Q: The target is a polyhydroxyalkanoic acid system protein from Pseudobdellovibrionaceae.

Target sequence: MPKVTIDHKSTLSPQDAFAKIKTFFESDQDIRRLDPNLTCSFVEAQLRGKATGKQFKADISVSGVGAGSLVNVVVDLPLLLTPLKGKIQETIQKKLSKYVT

Starting minibinder: DFFTKEFKEQREFMFEFFSDDNVKFDKSEIAKKYKISLKILKKIFYLYFDFVLYVNNTGKYDISLEDFLEEIEGLSKKTAKKYAKLIIKIFFQ

This is the structural model for those sequences.
Amino acid sequence: MPKVTIDHKSTLSPQDAFAKIKTFFESDQDIRRLDPNLTCSFVEAQLRGKATGKQFKADISVSGVGAGSLVNVVVDLPLLLTPLKGKIQETIQKKLSKYVT
Amino acid sequence: DFFTKEFKEQREFMFEFFSDDNVKFDKSEIAKKYKISLKILKKIFYLYFDFVLYVNNTGKYDISLEDFLEEIEGLSKKTAKKYAKLIIKIFFQ
């Protein structure tokens, strides 16, 4: 199954970056309109999250790097969405750069 | 009825979201490459998104694209075959 992997460095602490990511996945309207069935679960103590819908699934994790953090997002795409992989990767990268500075 | 208002809204949002001019799918370039009008290309994109959503929302992974276009979209057998080939060329090759 095709996977889109995004690694995003942030100057925020891991806890602050995780809070931003959680808000993004829970409230972003583009994601909700692409997959209205998307449900999310987050475990703050572990800085991990999972989003599951009919169009895609995502695994989220945040770790510390120096004084900042590294955000990892892995999206599992259904086979039929493979032609859009590059657009999806680019869009997530842009949103992370905007929301998690 | 699979083609509810909500389904059509989702499909139209996908078309708009993935059709940004800054993206791999420059519609003008694709239309020139495959020698089709922009009107036909938009229809081809809509049919691709309809198929993706149909399969993913219903879980019916065994329907072929050609059968989907004929049986669910109601296209003639000839048009379904023609448009299935275009979708494969544009999106999967």

A: Every structure and binding outcome here is predicted, not measured.

Q: Binder F51 and F92 both rest on target L80, and F92 also on P83. What does F51V/F92V do to binding?

A: It greatly impairs predicted binding, and no reliable pose emerges. The valines are probably too short to cover this hydrophobic patch.

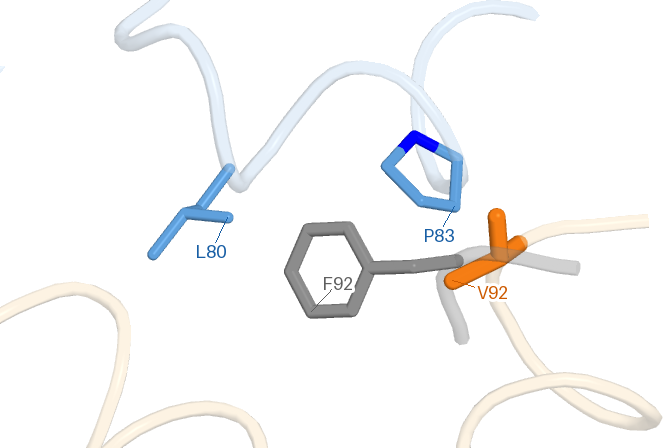
F92V by target L80 and P83, with the old side chain gray, the new orange and target residues blue. These views use one predicted model apiece and draw its polar contacts as dashes; some don't hold up in repeat predictions, and the text doesn't count them.

Q: Binder Y34 has no steady contact, while N56 hydrogen-bonds to target Q55 and touches P78. After Y34R/N56G, is binding more or less avid?

A: More avid, the prediction says, making this the current lead. R34 makes no lasting contact, and G56 only brushes target K54 and Q55. Glycine may relieve crowding, but neither mutation is tested alone.

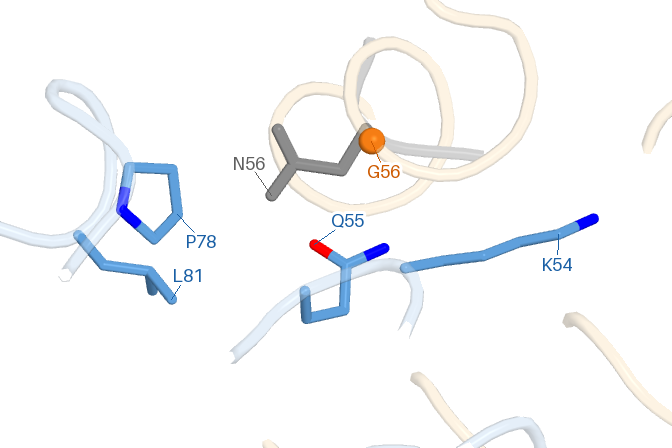
N56G by target K54, Q55, P78 and L81.

Q: Binder loop residue D20 has no steady partner. What does D20K do to affinity?

A: It raises predicted affinity and is kept. K20 makes a backbone hydrogen bond to target K87. Since the side chain isn't what bonds, the loop may simply sit better.

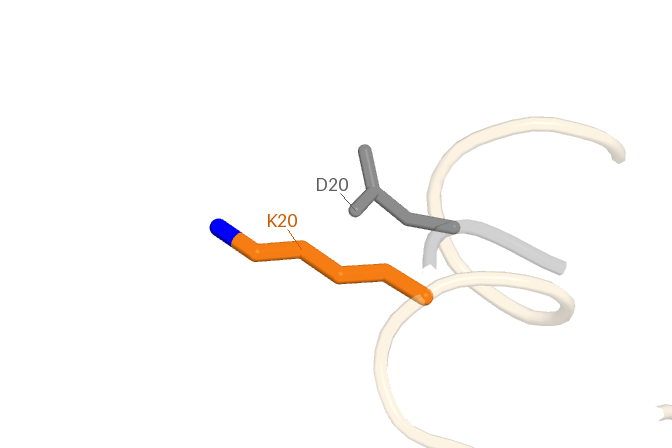
D20K, with no target residue near enough to draw.

Q: Binder G56 grazes target K54 and Q55, and F92 covers L80 and P83. Could G56M/F92L cost some grip?

A: Yes, the modelled grip loosens sharply. M56 lies against target Q55 and P78, but L92 scarcely reaches P83, and binder N57 loses its hydrogen bond to Q55. Either the lost ring or the added bulk could be responsible.

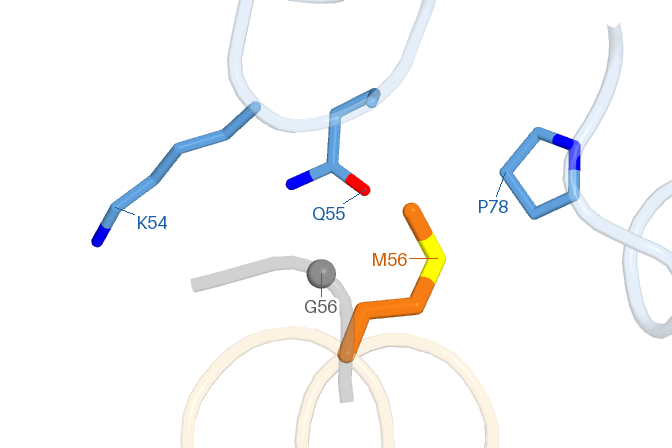
G56M by target K54, Q55 and P78.

Q: Binder F51, in helix 3, leans on target L80. Explain what F51A does.

A: It leaves predicted binding about unchanged, so the current lead stays. A51 hardly meets L80, but binder Y48 and V52 now pack there, perhaps compensating. This makes F92V the likelier culprit in the first round.

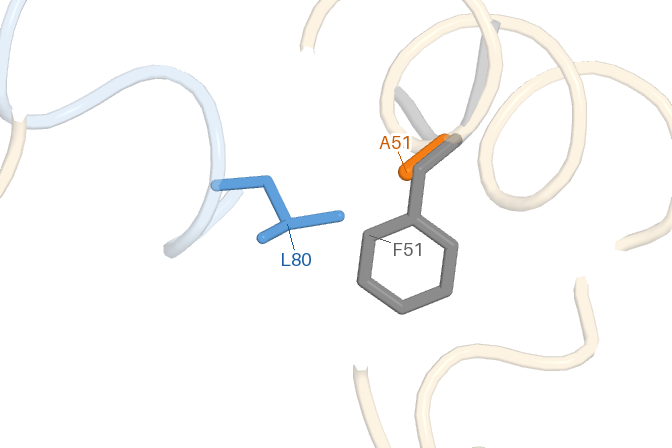
F51A by target L80.

Q: Binder F18 nestles among target L34, L84, K87 and I88. K20 bonds to K87, N22 skims it, and G56 skims K54 and Q55. Is F18L/K20D/N22Q/G56A more or less avid?

A: Far less, by prediction, with no dependable pose to inspect. Shrinking F18 and undoing the helpful D20K are plausible causes, though their effects can't be separated.

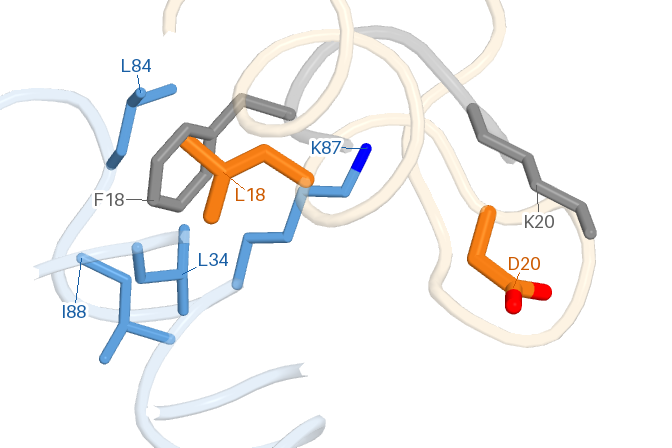
F18L/K20D with target L34, L84, K87 and I88.

Q: Binder K43 lacks a steady contact, and F91 sits on target P83. How does K43R/F91L affect affinity?

A: Computed affinity rises, and this becomes the current lead. R43 has no steady partner either. L91 still meets P83, now joined by binder K24 and Y48. The smaller leucine may let them approach, though R43 could also contribute.

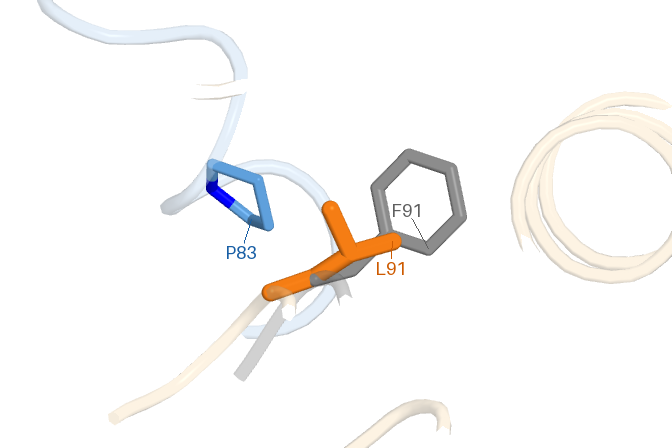
F91L by target P83.

Q: Binder F13 touches target R33 and L34, N57 and Y61 hydrogen-bond to K54, and Y61 also touches Q55. F51 now has no stable contact. Could F13A/F51A/N57Q/Y61E loosen the grip?

A: No, the predicted grip tightens, and all four carry forward. A13 keeps target R33, A51 brushes L80, Q57 brushes K54 and Q55, and E61 has no steady partner. Binder Q10 and M14 gain contact with target L34, so removing bulk may let helix 1 settle better.

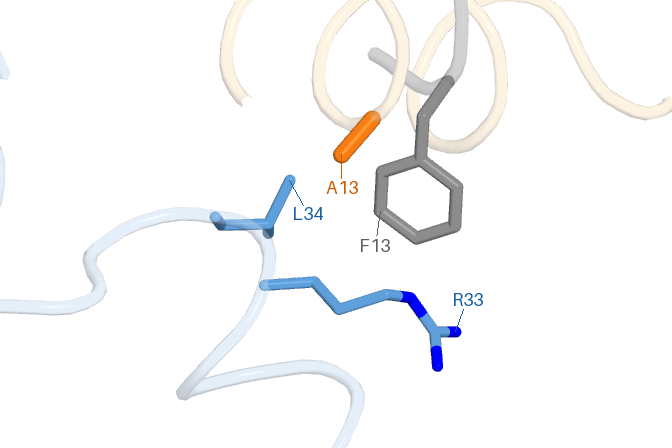
F13A by target R33 and L34.

Q: Binder G56 and Q57 lightly touch target K54 and Q55, L91 now only grazes P83, and E70 holds nothing steadily. What does G56N/Q57N/E70V/L91F do?

A: It severely impairs predicted binding. Yet N56 and N57 regain hydrogen bonds to target Q55, and F91 covers P83, while V70 has no stable contact. The contacts don't explain the drop; added hydrogen bonds need not mean a better interface.

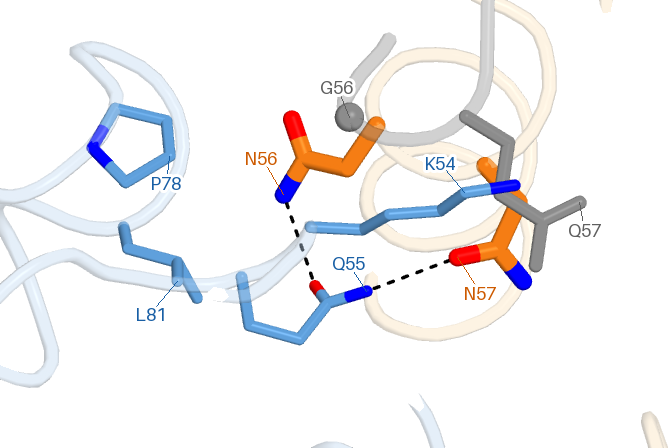
G56N/Q57N by target K54, Q55, P78 and L81.

Q: Binder A13 meets target R33, F18 lies among L81, L84, K87 and I88, F25 meets L84, and L91 grazes P83. How avid is binding after A13P/F18Q/F25I/L91M?

A: Much less avid in the prediction, which finds no trustworthy pose. Proline may disrupt helix 1, and polar glutamine probably suits the greasy site around F18 poorly.

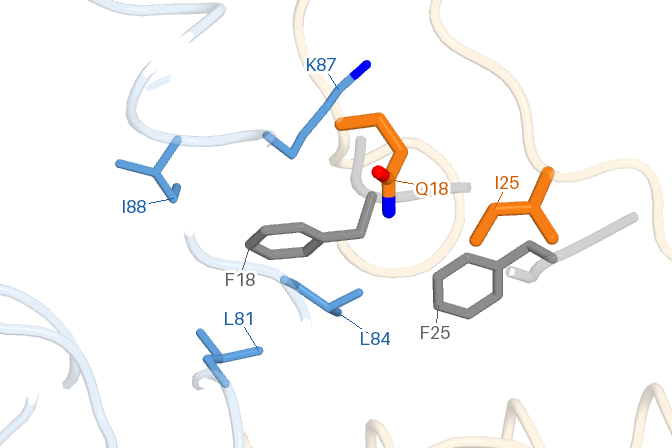
F18Q/F25I laid onto the earlier design's pose, with target L81, L84, K87 and I88.

Q: Binder T79, in helix 5, makes no consistent contact. What happens to affinity with T79E?

A: Predicted affinity falls. E79 makes none either, but binder L53 loses its backbone hydrogen bond to target Q55 while other contacts form. The effect is presumably indirect.

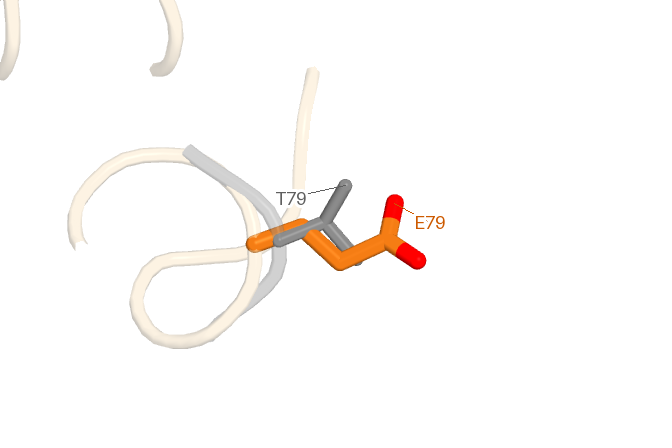
T79E, with no target residue close enough to show.

Q: Binder Q10 hydrogen-bonds to the backbone of target L34 and packs against L34 and P36, while T79 has no regular partner. Could Q10T/T79E weaken the grip?

A: Yes, the modelled grip weakens greatly, more than with T79E alone. T10 touches only L34, and E79 nothing steadily. Threonine is probably too short to make glutamine's hydrogen bond.

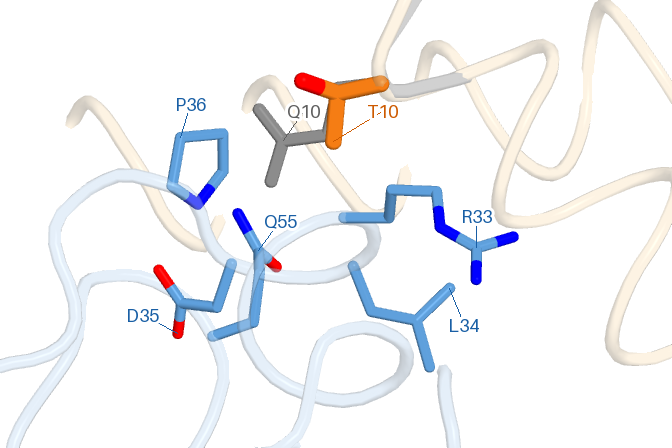
Q10T by target R33, L34, D35, P36 and Q55.

Q: Binder Y48, in helix 3, hydrogen-bonds to the backbone of target L80 and lies against L80 and L84. Explain the effect of Y48A.

A: It strongly impairs predicted binding. A48 only just reaches L80. This lone mutation suggests that tyrosine earns its place, its ring covering the leucines while its hydroxyl bonds to the backbone.

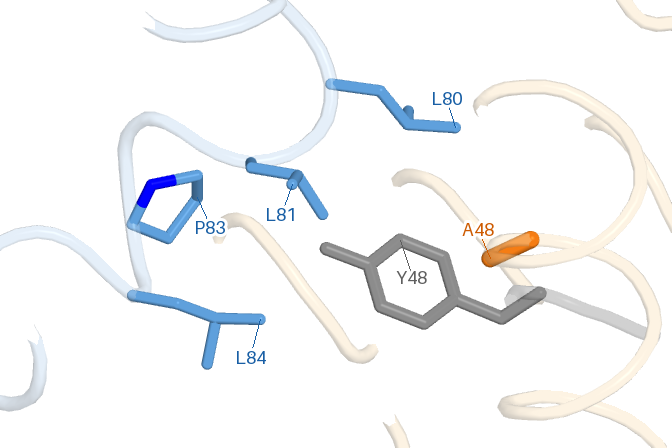
Y48A by target L80, L81, P83 and L84.

Q: Binder K27, in helix 2, has no lasting target contact. Does K27V make binding more or less avid?

A: More avid, as modelled, and it joins the current lead. V27 also lacks contact, but binder N22, F49 and L91 now pack against target K87, L81 and P83, respectively. A subtle repositioning may be the reason.

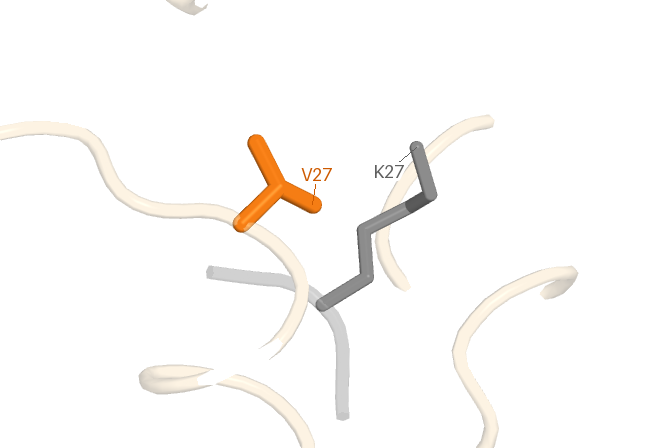
K27V, with no target residue within drawing range.

Q: Binder Q10 holds target L34 and P36, A13 meets R33, M14 spans L34, Q55 and F56, and N22 touches K87. What does Q10V/A13K/M14T/N22D do to affinity?

A: It reduces predicted affinity steeply, and the pose shifts. V10 keeps only target P36, K13 keeps R33, T14 keeps only L34, and D22 makes a backbone hydrogen bond to K94. Losing glutamine's hydrogen bond and methionine's reach plausibly unseats helix 1.

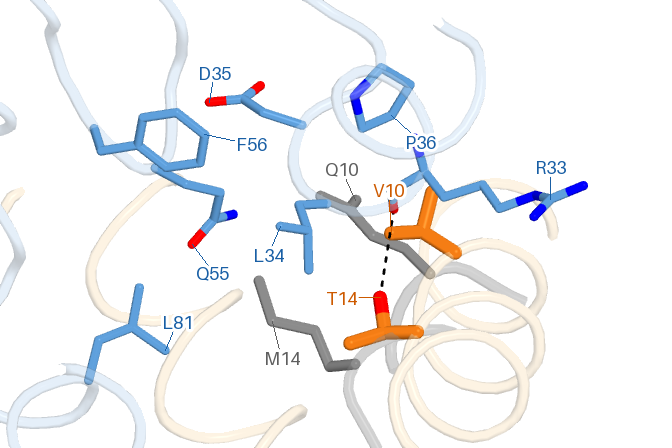
Q10V/M14T with target residues including L34, P36, Q55 and F56.

Q: Binder E16 forms a salt bridge with target R33. Could E16F cost some grip?

A: No, the predicted grip stays about the same, and the current lead stands. F16 finds no steady partner. The bridge seems dispensable, perhaps because water competes for these charges.

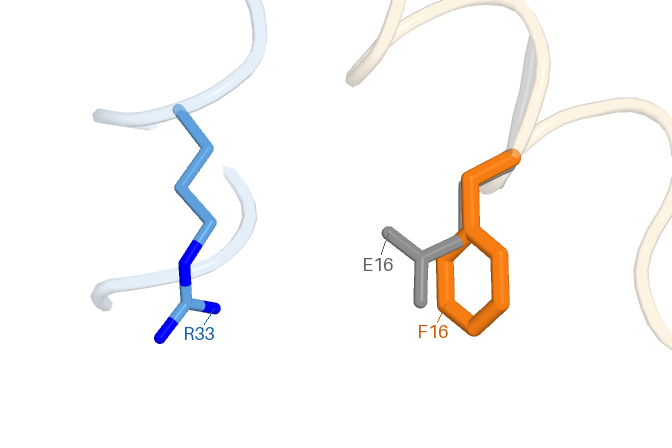
E16F by target R33.

Q: Which design is best overall?

A: The current lead, predicted to bind far better than the start, with a confidently modelled interface. It carries F13A/D20K/K27V/Y34R/K43R/F51A/N56G/N57Q/Y61E/F91L.

Its sequence: DFFTKEFKEQREAMFEFFSKDNVKFDVSEIAKKRKISLKILKRIFYLYFDAVLYVGQTGKEDISLEDFLEEIEGLSKKTAKKYAKLIIKILFQ

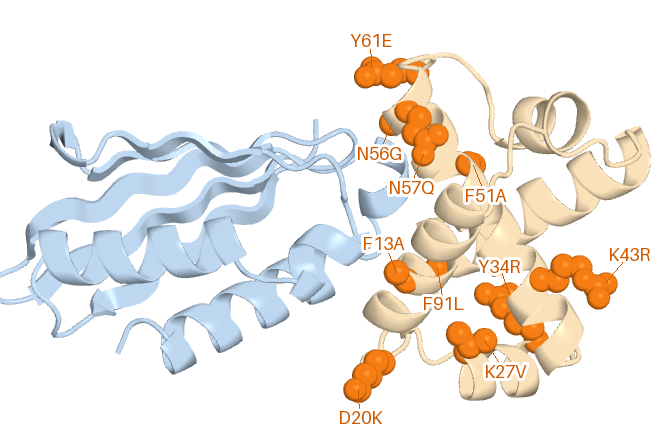
The final complex, with the target pale blue, the binder pale orange and side chains changed from the start as orange spheres.

Q: What does this target want from a binder?

A: The predictions favor hydrophobic cover over target L34, L80, L81, P83, L84 and I88, supplied largely by binder M14, F17, F18, F25, Y48, F49, V52 and F92. They also favor side chains that reach the target's backbone: tyrosine at binder position 48 has the clearest support, then glutamine at 10. Lysine is preferred to aspartate at 20, and valine to lysine at 27.

Evidence from combined mutations suggests keeping aromatic rings at 18 and 92, methionine at 14 and glycine at 56, whereas 13, 51 and 91 can be smaller. The predictions argue against shortening the anchoring side chains, against glutamate at 79 and, less certainly, against proline in helix 1 or restoring the asparagines at 56 and 57.